# Shaping a nanobody against archaeal Gar1

The nanobody in this study covers a surface of strands and loops on Gar1, an archaeal H/ACA RNA-protein complex protein. Phenylalanines and prolines offer nonpolar footholds there among charged side chains. All structures and outcomes described here are computed rather than measured, and real binding may differ.

Target sequence: MKTVGVLTAISRRGELIVKLKEEYRGEKVAFDFRGTPVGEVRRVTGPVNSPYLILRCLLKDPNQLNRLLGRELFLGPESVKRRRVRRKLKESERDGRRRL

Starting nanobody: EVQLVESGGGLVRAGGSLRLSCAASLRSPDIIIYAFGWFRQDPGKEREFVAAIGLYTDYTSYPDSVKGRFTISKDNARNAVYLQMNNLKPEDTAVYYCAVEGYTLGLGKELDYWGQGTQVTVSS

Here is the predicted structure of the unmutated complex.
């Protein structure tokens, strides 16, 4: 399943502000629809179910960047699915697998 | 840092089909591969683009010379891609190379890795 967000703004420092439509699963890089890397995730803020991601911009061409405003970006790869070696009380399964 | 293993080449008659495979092994957790491509090369010439696929999008790209005959597909669970080549012609004869584009986290550096190549020969 592809994680999708929208490039909603570019900060005064040139950071990319991406709003996710779903929970953030630890993806490190955002791509345009052609698969070109456009940003690296630095921070996550806002609601767990629909956060904002703050990205360092990887694009050098400002015209390419401006064309992406309001467009969908694609996140990947998902965070590592390795389980911790011990079970934590009240832990939620983020990777879609459940343990008894 | 990235090892690519290609397979599926061989000899086939014109009009036939082959399926190439390419699997990637990552040697560092800081490398994100994000695209695969297939290229081909005649002796003494530059490599020619054949197909590309983005790993985190639905994007694929082909030149007109193979469009409609070749299909690239991916298997993210195996870090692998495939090139289905149908209706092969003698002019498709070449060494076919798998390539990946990667990104190194933290450094922001894009990297290209290439396979060793696999021979495809299409006879009349």
């Amino acid at each position: 399943m592809k994680t999708v967000g929208v490039l909603t703004a570019i900060s005064r420092r040139g950071e990319l502000i991406v709003k996710l439509k779903e929970e953030y699963r630890g993806e490190k890089v955002a791509f345009d629809f052609r698969g070109t890397p456009v940003g690296e995730v630095r921070r996550v803020t806002g609601p767990v179910n629909s956060p904002y991601l703050i990205l360092r911009c990887l694009l050098k061409d400002p015209n390419q960047l401006n064309r992406l405003l309001g467009r969908e970006l694609f996140l990947g790869p998902e965070s590592v699915k390795r389980r911790r070696v011990r079970r934590k009380l009240k832990e939620s399964e983020r990777d879609g697998r459940r343990r008894l | 840092e990235v090892q690519l293993v290609e397979s599926g080449g061989g000899l086939v008659r014109a009009g036939g089909s082959l399926r190439l495979s390419c699997a990637a092994s990552l040697r560092s957790p800081d490398i994100i591969i994000y695209a695969f491509g297939w290229f081909r090369q005649d002796p003494g010439k530059e490599r020619e683009f054949v197909a590309a696929i983005g790993l985190y999008t639905d994007y694929t790209s082909y030149p007109d010379s193979v469009k409609g005959r070749f299909t690239i597909s991916k298997d993210n669970a195996r870090n692998a891609v495939y090139l289905q080549m149908n209706n092969l012609k003698p002019e498709d004869t070449a060494v076919y190379y798998c390539a990946v584009e990667g990104y190194t986290l933290g450094l922001g550096k894009e990297l290209d890795y290439w396979g060793q190549g696999t021979q495809v020969t299409v006879s009349s």

Numbering is sequential along each chain and follows no antibody scheme. All three binding loops take part: CDR1 lies against target Phe31, Pro37 and Pro77, CDR2 covers the area around target Phe33 and Phe74, and CDR3 reaches target Val29, Glu40 and Leu58.

## 1. Tyrosine 59 to serine and tyrosine 103 to phenylalanine

Binder Tyr59, in CDR2, rests on target Phe33 and Arg34. Binder Tyr103, in CDR3, touches target Val29, Glu40 and Leu58 and hydrogen-bonds to Glu40. Computed against the starting design, the two changes are strongly negative for binding.

The variant cannot be placed reliably on Gar1. Losing the ring at 59, the hydroxyl at 103, or both could be responsible.

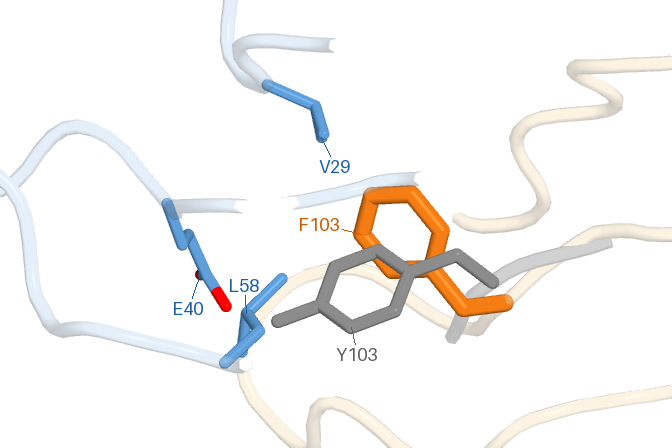
Tyrosine 103 to phenylalanine, overlaid on the earlier pose, with the old side chain gray, the new one orange, and target Val29, Glu40 and Leu58 blue. These views use one predicted model apiece and draw its polar contacts as dashes; the text follows the consensus of the predictions, so the two can differ.

## 2. Tyrosine 56 to leucine

In CDR2, Tyr56 lies against target Phe31, Gly76 and Pro77. The leucine variant is predicted to bind far less tightly than the starting design.

No dependable pose emerges. A branched aliphatic side chain probably cannot replace a flat ring against phenylalanine and proline.

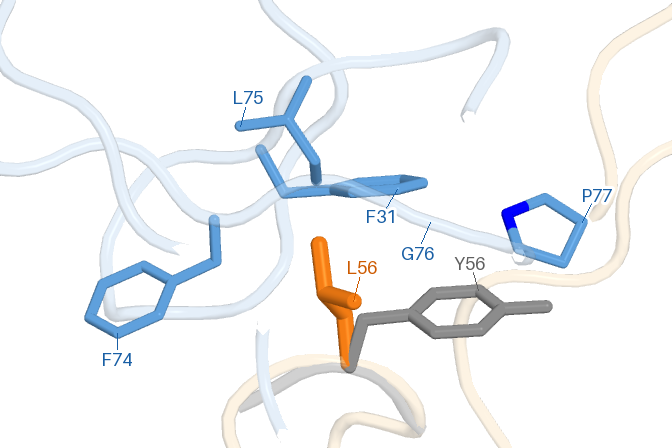
Tyrosine 56 to leucine, overlaid beside target Phe31, Gly76 and Pro77.

## 3. Glutamate 110 to asparagine

Glu110 of CDR3 only grazes target Pro37. With asparagine here, predicted binding is enhanced, and this becomes the best design so far.

The binder shifts, but Asn110 makes the same glancing contact. Removing a negative charge may help, though the contacts do not explain the gain.

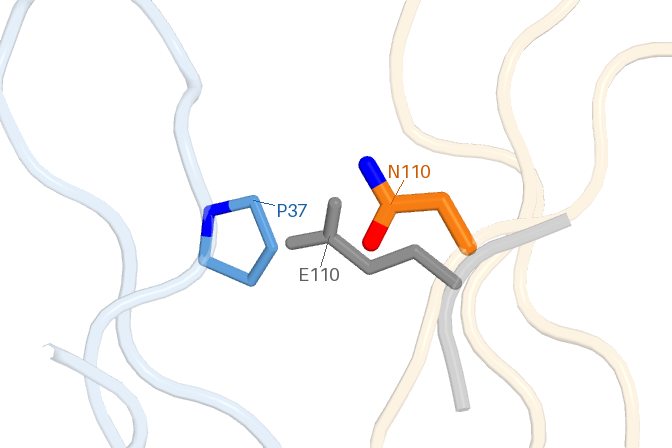
Glutamate 110 to asparagine, near target Pro37.

## 4. Tyrosine 56 to phenylalanine and glycine 106 to aspartate

Binder Tyr56 covers target Phe31, Gly76 and Pro77, while Gly106 of CDR3 hydrogen-bonds through its backbone to target Glu40. Placed in the best design so far, the pair shifts modelled binding unfavorably.

Phe56 keeps the ring's contacts. Asp106 keeps the backbone bond and forms a salt bridge with target Arg42, but brings its negative charge close to Glu40. Binder Ile32 gains contact with target Val29, while binder Tyr103 loses its packing against Glu40. Repulsion is a plausible cause, although neither change is tested alone.

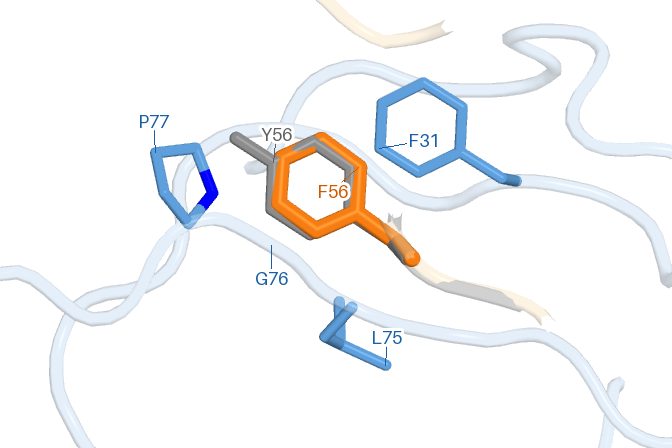
Tyrosine 56 to phenylalanine, beside target Phe31, Gly76 and Pro77.

## 5. Leucine 105 to tyrosine

Leu105 of CDR3 leans on target Lys28 and Glu40. Tyrosine at this position is predicted to disfavor binding.

Tyr105 retains both neighbors and hydrogen-bonds to the backbone of target Val41, but the binder adopts a different pose. Accommodating the larger ring may cost more than the bond returns.

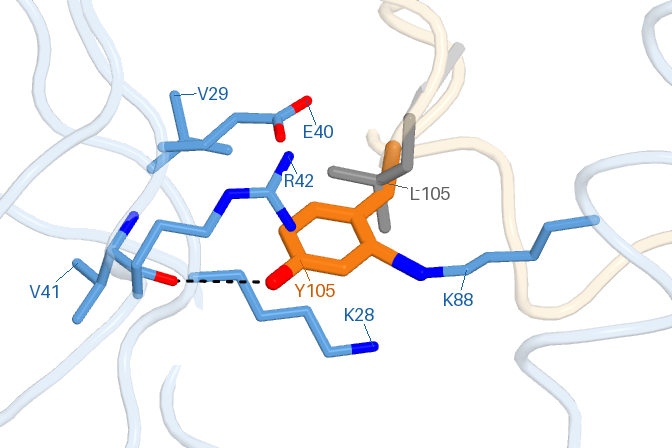
Leucine 105 to tyrosine, with target Lys28, Glu40 and Val41.

## 6. Leucine 111 to glutamate

Leu111 of CDR3 has no lasting contact with Gar1. The binder bearing glutamate is expected to hold about as well as the best design so far, and the change is not kept.

Although the pose shifts, Glu111 also stays off the target, which probably explains the tolerance.

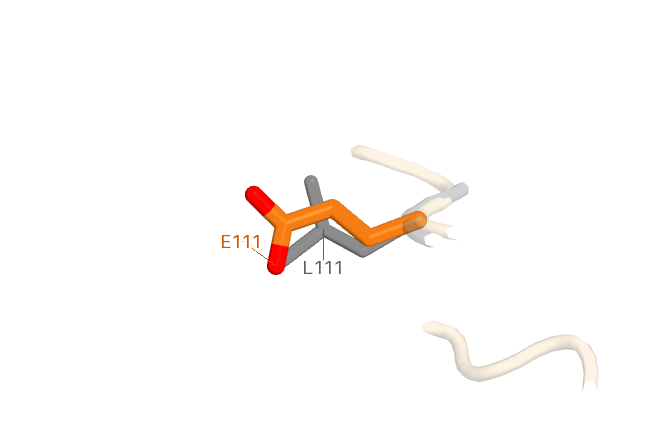
Leucine 111 to glutamate, with no target residue close enough to draw.

## 7. Tyrosine 59 to glutamate

This change removes the binder ring that lies on target Phe33 and Arg34. Against the best design so far, the computed effect on binding is strongly negative.

The variant has no well-defined placement. Glutamate might seem a good partner for arginine, but this result, like the serine variant in trial 1, suggests that the site needs a ring's broad surface.

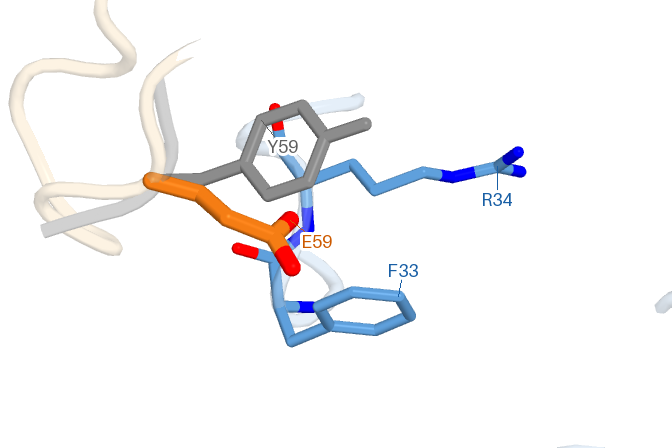
Tyrosine 59 to glutamate, overlaid beside target Phe33 and Arg34.

## 8. Glycine 108 to leucine

Gly108 of CDR3 just brushes target Arg56. The leucine variant is predicted to bind less tightly than the best design so far.

Leu108 settles against target Arg56 and Leu58, but the binder moves and its Tyr103 no longer packs against target Glu40. The added bulk seems to disturb a more useful contact.

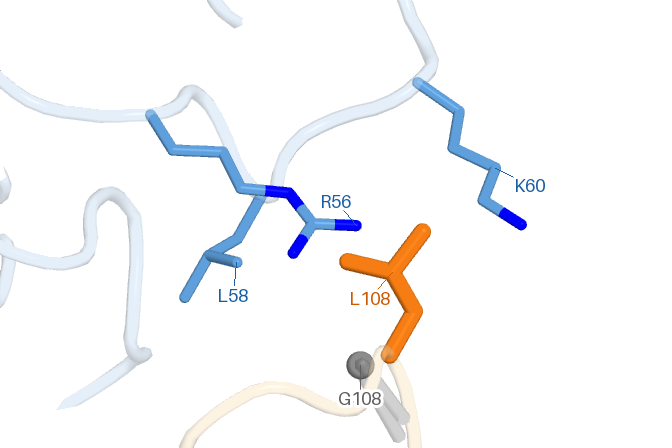
Glycine 108 to leucine, with target Arg56, Leu58 and Lys60.

## 9. Tyrosine 34 to lysine and tyrosine 56 to phenylalanine

Tyr34 of CDR1 sits on target Phe31 and Pro37, and binder Tyr56 meets target Phe31, Gly76 and Pro77. In the double mutant, predicted binding is greatly diminished.

No reliable arrangement is found. Since Phe56 keeps its contacts in trial 4, suspicion falls on the charged, flexible Lys34, but its effect is not isolated.

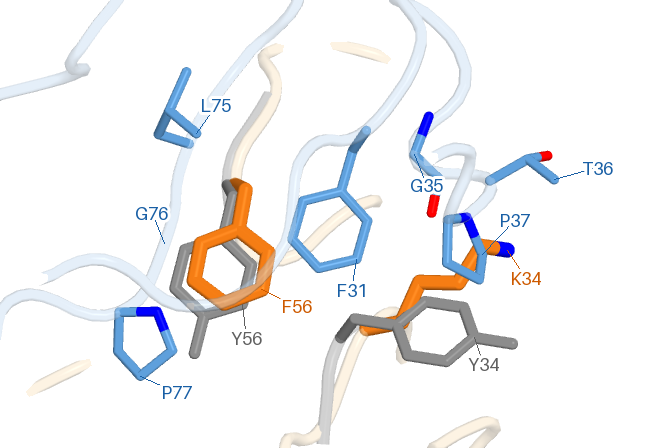
Tyrosine 34 to lysine and tyrosine 56 to phenylalanine, overlaid near target Phe31, Pro37 and Pro77.

## 10. Threonine 57 to arginine

Thr57 of CDR2 fits against target Phe33 and Phe74 and hydrogen-bonds to the Phe33 backbone. Putting arginine here shifts modelled binding sharply for the worse.

Arg57 preserves these interactions, and binder Tyr103 gains target Pro37, but binder Tyr59 comes away from target Phe33 and Arg34. The long side chain probably displaces this important neighbor.

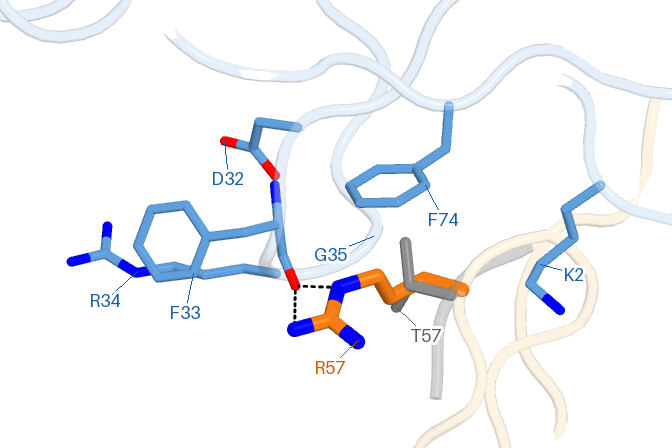
Threonine 57 to arginine, with target Phe33, Arg34 and Phe74.

## 11. Glycine 54 to alanine

Gly54 of CDR2 makes no consistent contact with the target. Alanine here is predicted to favor binding, and it joins Asn110 in the best design so far.

In the shifted pose, Ala54 lightly touches target Arg34 and Gly35. Its methyl group may fill a small gap or steady the loop by restricting backbone motion.

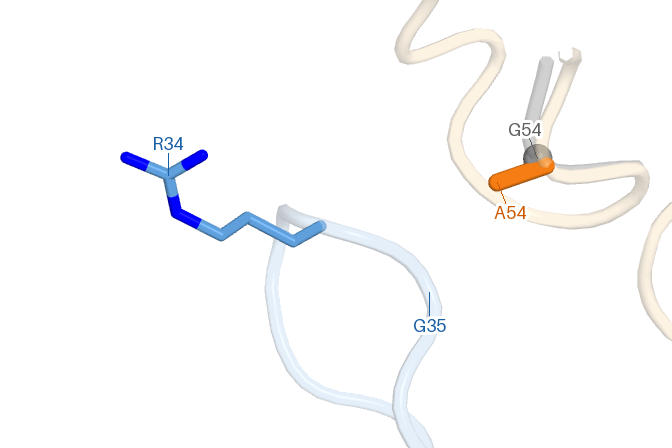
Glycine 54 to alanine, beside target Arg34 and Gly35.

## 12. Lysine 109 to glutamate

Lys109 of CDR3 has no regular partner on Gar1. With its charge reversed, the binder is expected to stick about as well as the best design so far, which stays unchanged.

The pose shifts, yet Glu109 finds no partner either, so charge here appears to matter little.

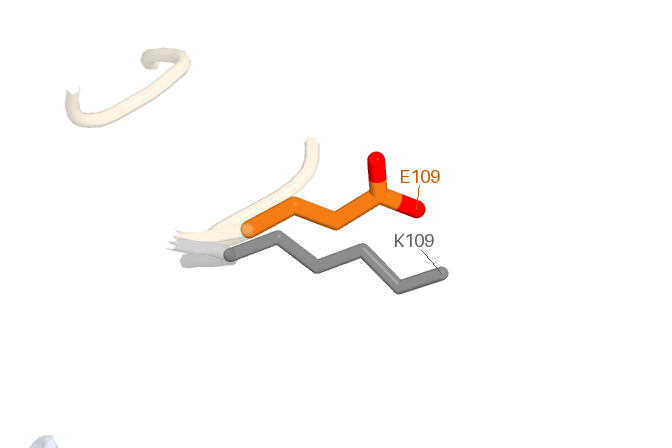
Lysine 109 to glutamate, with no target residue close enough to draw.

## 13. Threonine 57 to arginine, with Ala54 present

Binder Thr57 still touches target Phe33 and Phe74 and bonds to the Phe33 backbone. Computed in this newer background, arginine is again strongly negative for binding.

This time the binder's position is uncertain. Both trials suggest that the site suits a compact side chain.

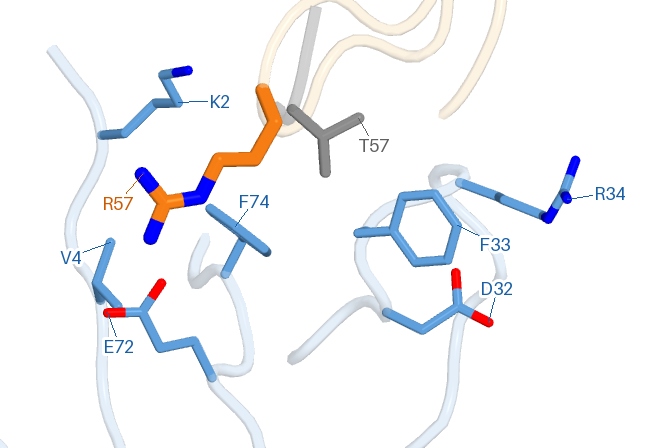
Threonine 57 to arginine, overlaid near target Lys2, Phe33 and Phe74.

## 14. Tyrosine 103 to tryptophan and glycine 108 to arginine

Binder Tyr103 contacts target Val29, Glu40 and Leu58, and now hydrogen-bonds to both Glu40 and Arg56. Binder Gly108 skims that same arginine. The variant is predicted to bind far less tightly than the best design so far.

Trp103 retains only Leu58, Arg108 presses against the like-charged Arg56, and binder Leu105 loses Glu40. Lost hydrogen bonds and charge repulsion may both contribute.

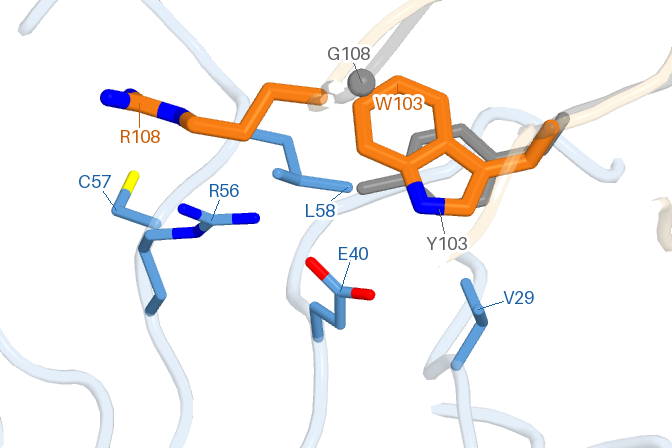
Tyrosine 103 to tryptophan and glycine 108 to arginine, with target Val29, Glu40, Arg56 and Leu58.

## 15. Alanine 35 to lysine

Ala35 of CDR1 lacks any persistent target contact. In the lysine mutant, modelled binding is enhanced, and the change is carried forward.

Lys35 reaches Leu100, the last residue of the target sequence, lying against it and hydrogen-bonding to its backbone. As the pose shifts, binder Asp112 also meets target Arg97. Lysine's long nonpolar stem and amino tip appear to suit this chain end.

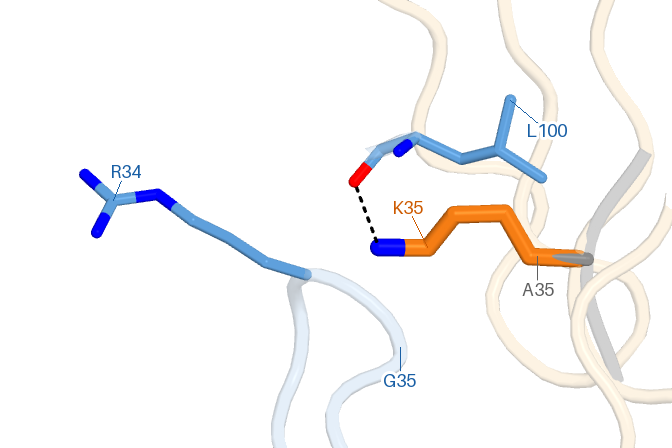
Alanine 35 to lysine, with target Arg34, Gly35 and Leu100.

## 16. Proline 29 to tyrosine and tyrosine 56 to tryptophan

Pro29 of CDR1 rests on target Val85, and binder Tyr56 on target Phe31, Gly76 and Pro77. Introduced together, the changes shift predicted binding unfavorably.

Trp56 keeps the same partners, but Tyr29 has no stable contact, and binder Asp112 loses target Arg97. Either the loss of proline's rigidity or the extra bulk could be responsible.

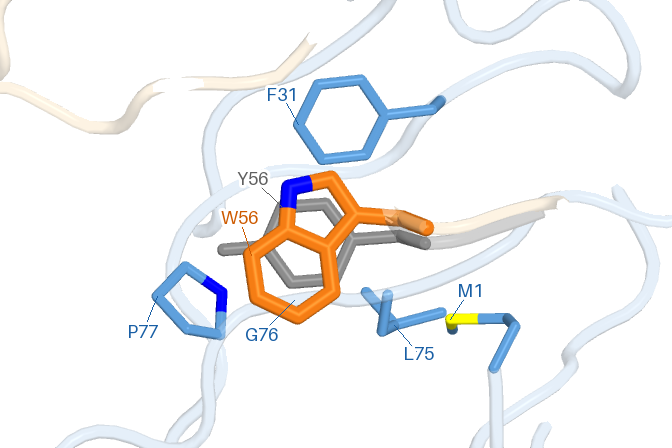
Tyrosine 56 to tryptophan, beside target Phe31, Gly76 and Pro77.

## 17. Tyrosine 34 to aspartate and alanine 54 to proline

Binder Tyr34 spans target Phe31 and Pro37, while binder Ala54 grazes target Arg34 and Gly35. This pair is predicted to disfavor binding strongly.

Pro54 packs more closely on its neighbors, but Asp34 loses Pro37. Binder Glu101 and Asp112 also lose their packing against target Leu100 and Arg97, respectively. A short acid probably covers the nonpolar patch poorly, and proline may distort CDR2; the two effects cannot be separated.

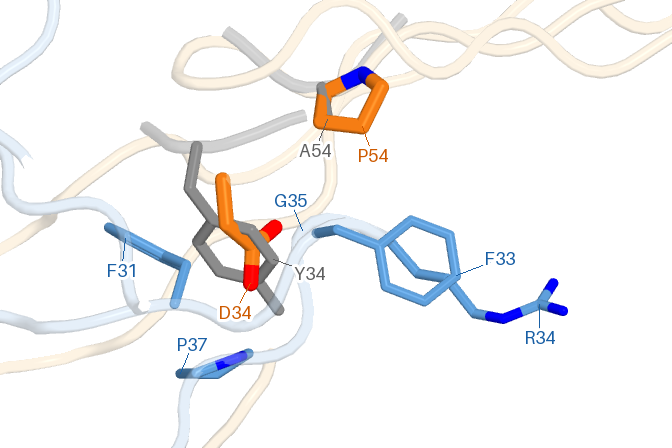
Tyrosine 34 to aspartate and alanine 54 to proline, with target Phe31, Arg34, Gly35 and Pro37.

## 18. Phenylalanine 36 to methionine and glycine 102 to alanine

Phe36 of CDR1 scarcely reaches target Leu100, and Gly102 of CDR3 has no sustained contact. The binder bearing both changes is expected to stick better than the best design so far, and both are kept.

Neither new residue adds a contact itself, but binder Phe49 and Ala99 now close against Leu100. Flexible methionine may make room, or alanine may stiffen CDR3; neither can be credited alone.

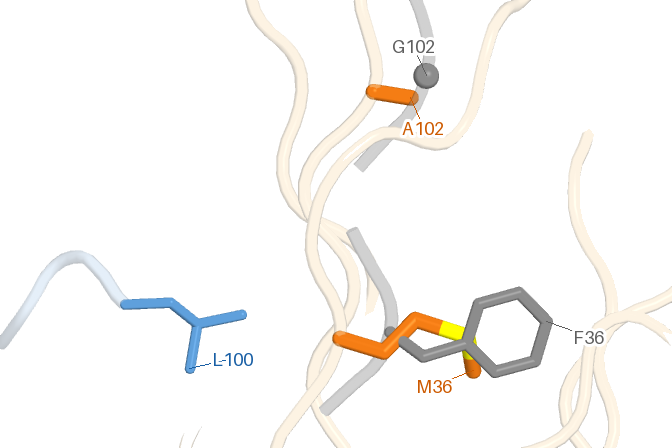
Phenylalanine 36 to methionine and glycine 102 to alanine, with target Leu100.

## The resulting design

The best design overall comes from trial 18 and carries Lys35, Met36, Ala54, Ala102 and Asn110. It is predicted to bind far better than the starting nanobody, and its interface is modelled with confidence.

Final sequence: EVQLVESGGGLVRAGGSLRLSCAASLRSPDIIIYKMGWFRQDPGKEREFVAAIALYTDYTSYPDSVKGRFTISKDNARNAVYLQMNNLKPEDTAVYYCAVEAYTLGLGKNLDYWGQGTQVTVSS

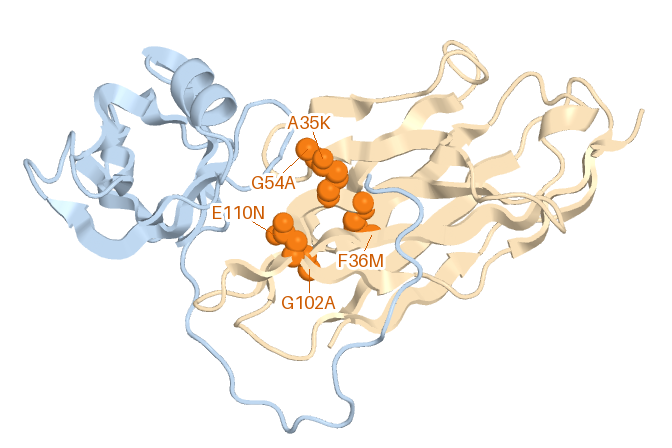
The final complex, with Gar1 pale blue, the nanobody pale orange, and side chains that differ from the start as orange spheres.

## What Gar1 wants from a binder

The predictions favor aromatic rings at binder positions 34, 56 and 59, over target Phe31, Phe33, Pro37 and Pro77. Single changes support this at 56 and 59, while the case for 34 rests on paired ones. Nearby, the binder fares best with compact Thr57 and Ala54, and its Asp58 forms a salt bridge with target Lys2.

Around target Glu40, the favored binder arrangement is Tyr103 with its hydroxyl, Leu105, and the backbone of Gly106. At the target's chain end, binder Lys35 and Glu101 hydrogen-bond to the Leu100 backbone, while binder Phe39, Phe49, Ala52 and Ala99 supply nonpolar surroundings. Neutral asparagine is preferred to glutamate at binder position 110, and positions 109 and 111 tolerate glutamate without gain.

The predictions argue against removing the binder's interface rings, adding bulk at 57, 105 or 108, and probably placing like charges beside target Glu40 or Arg56. They favor new contacts that leave the existing ones in place.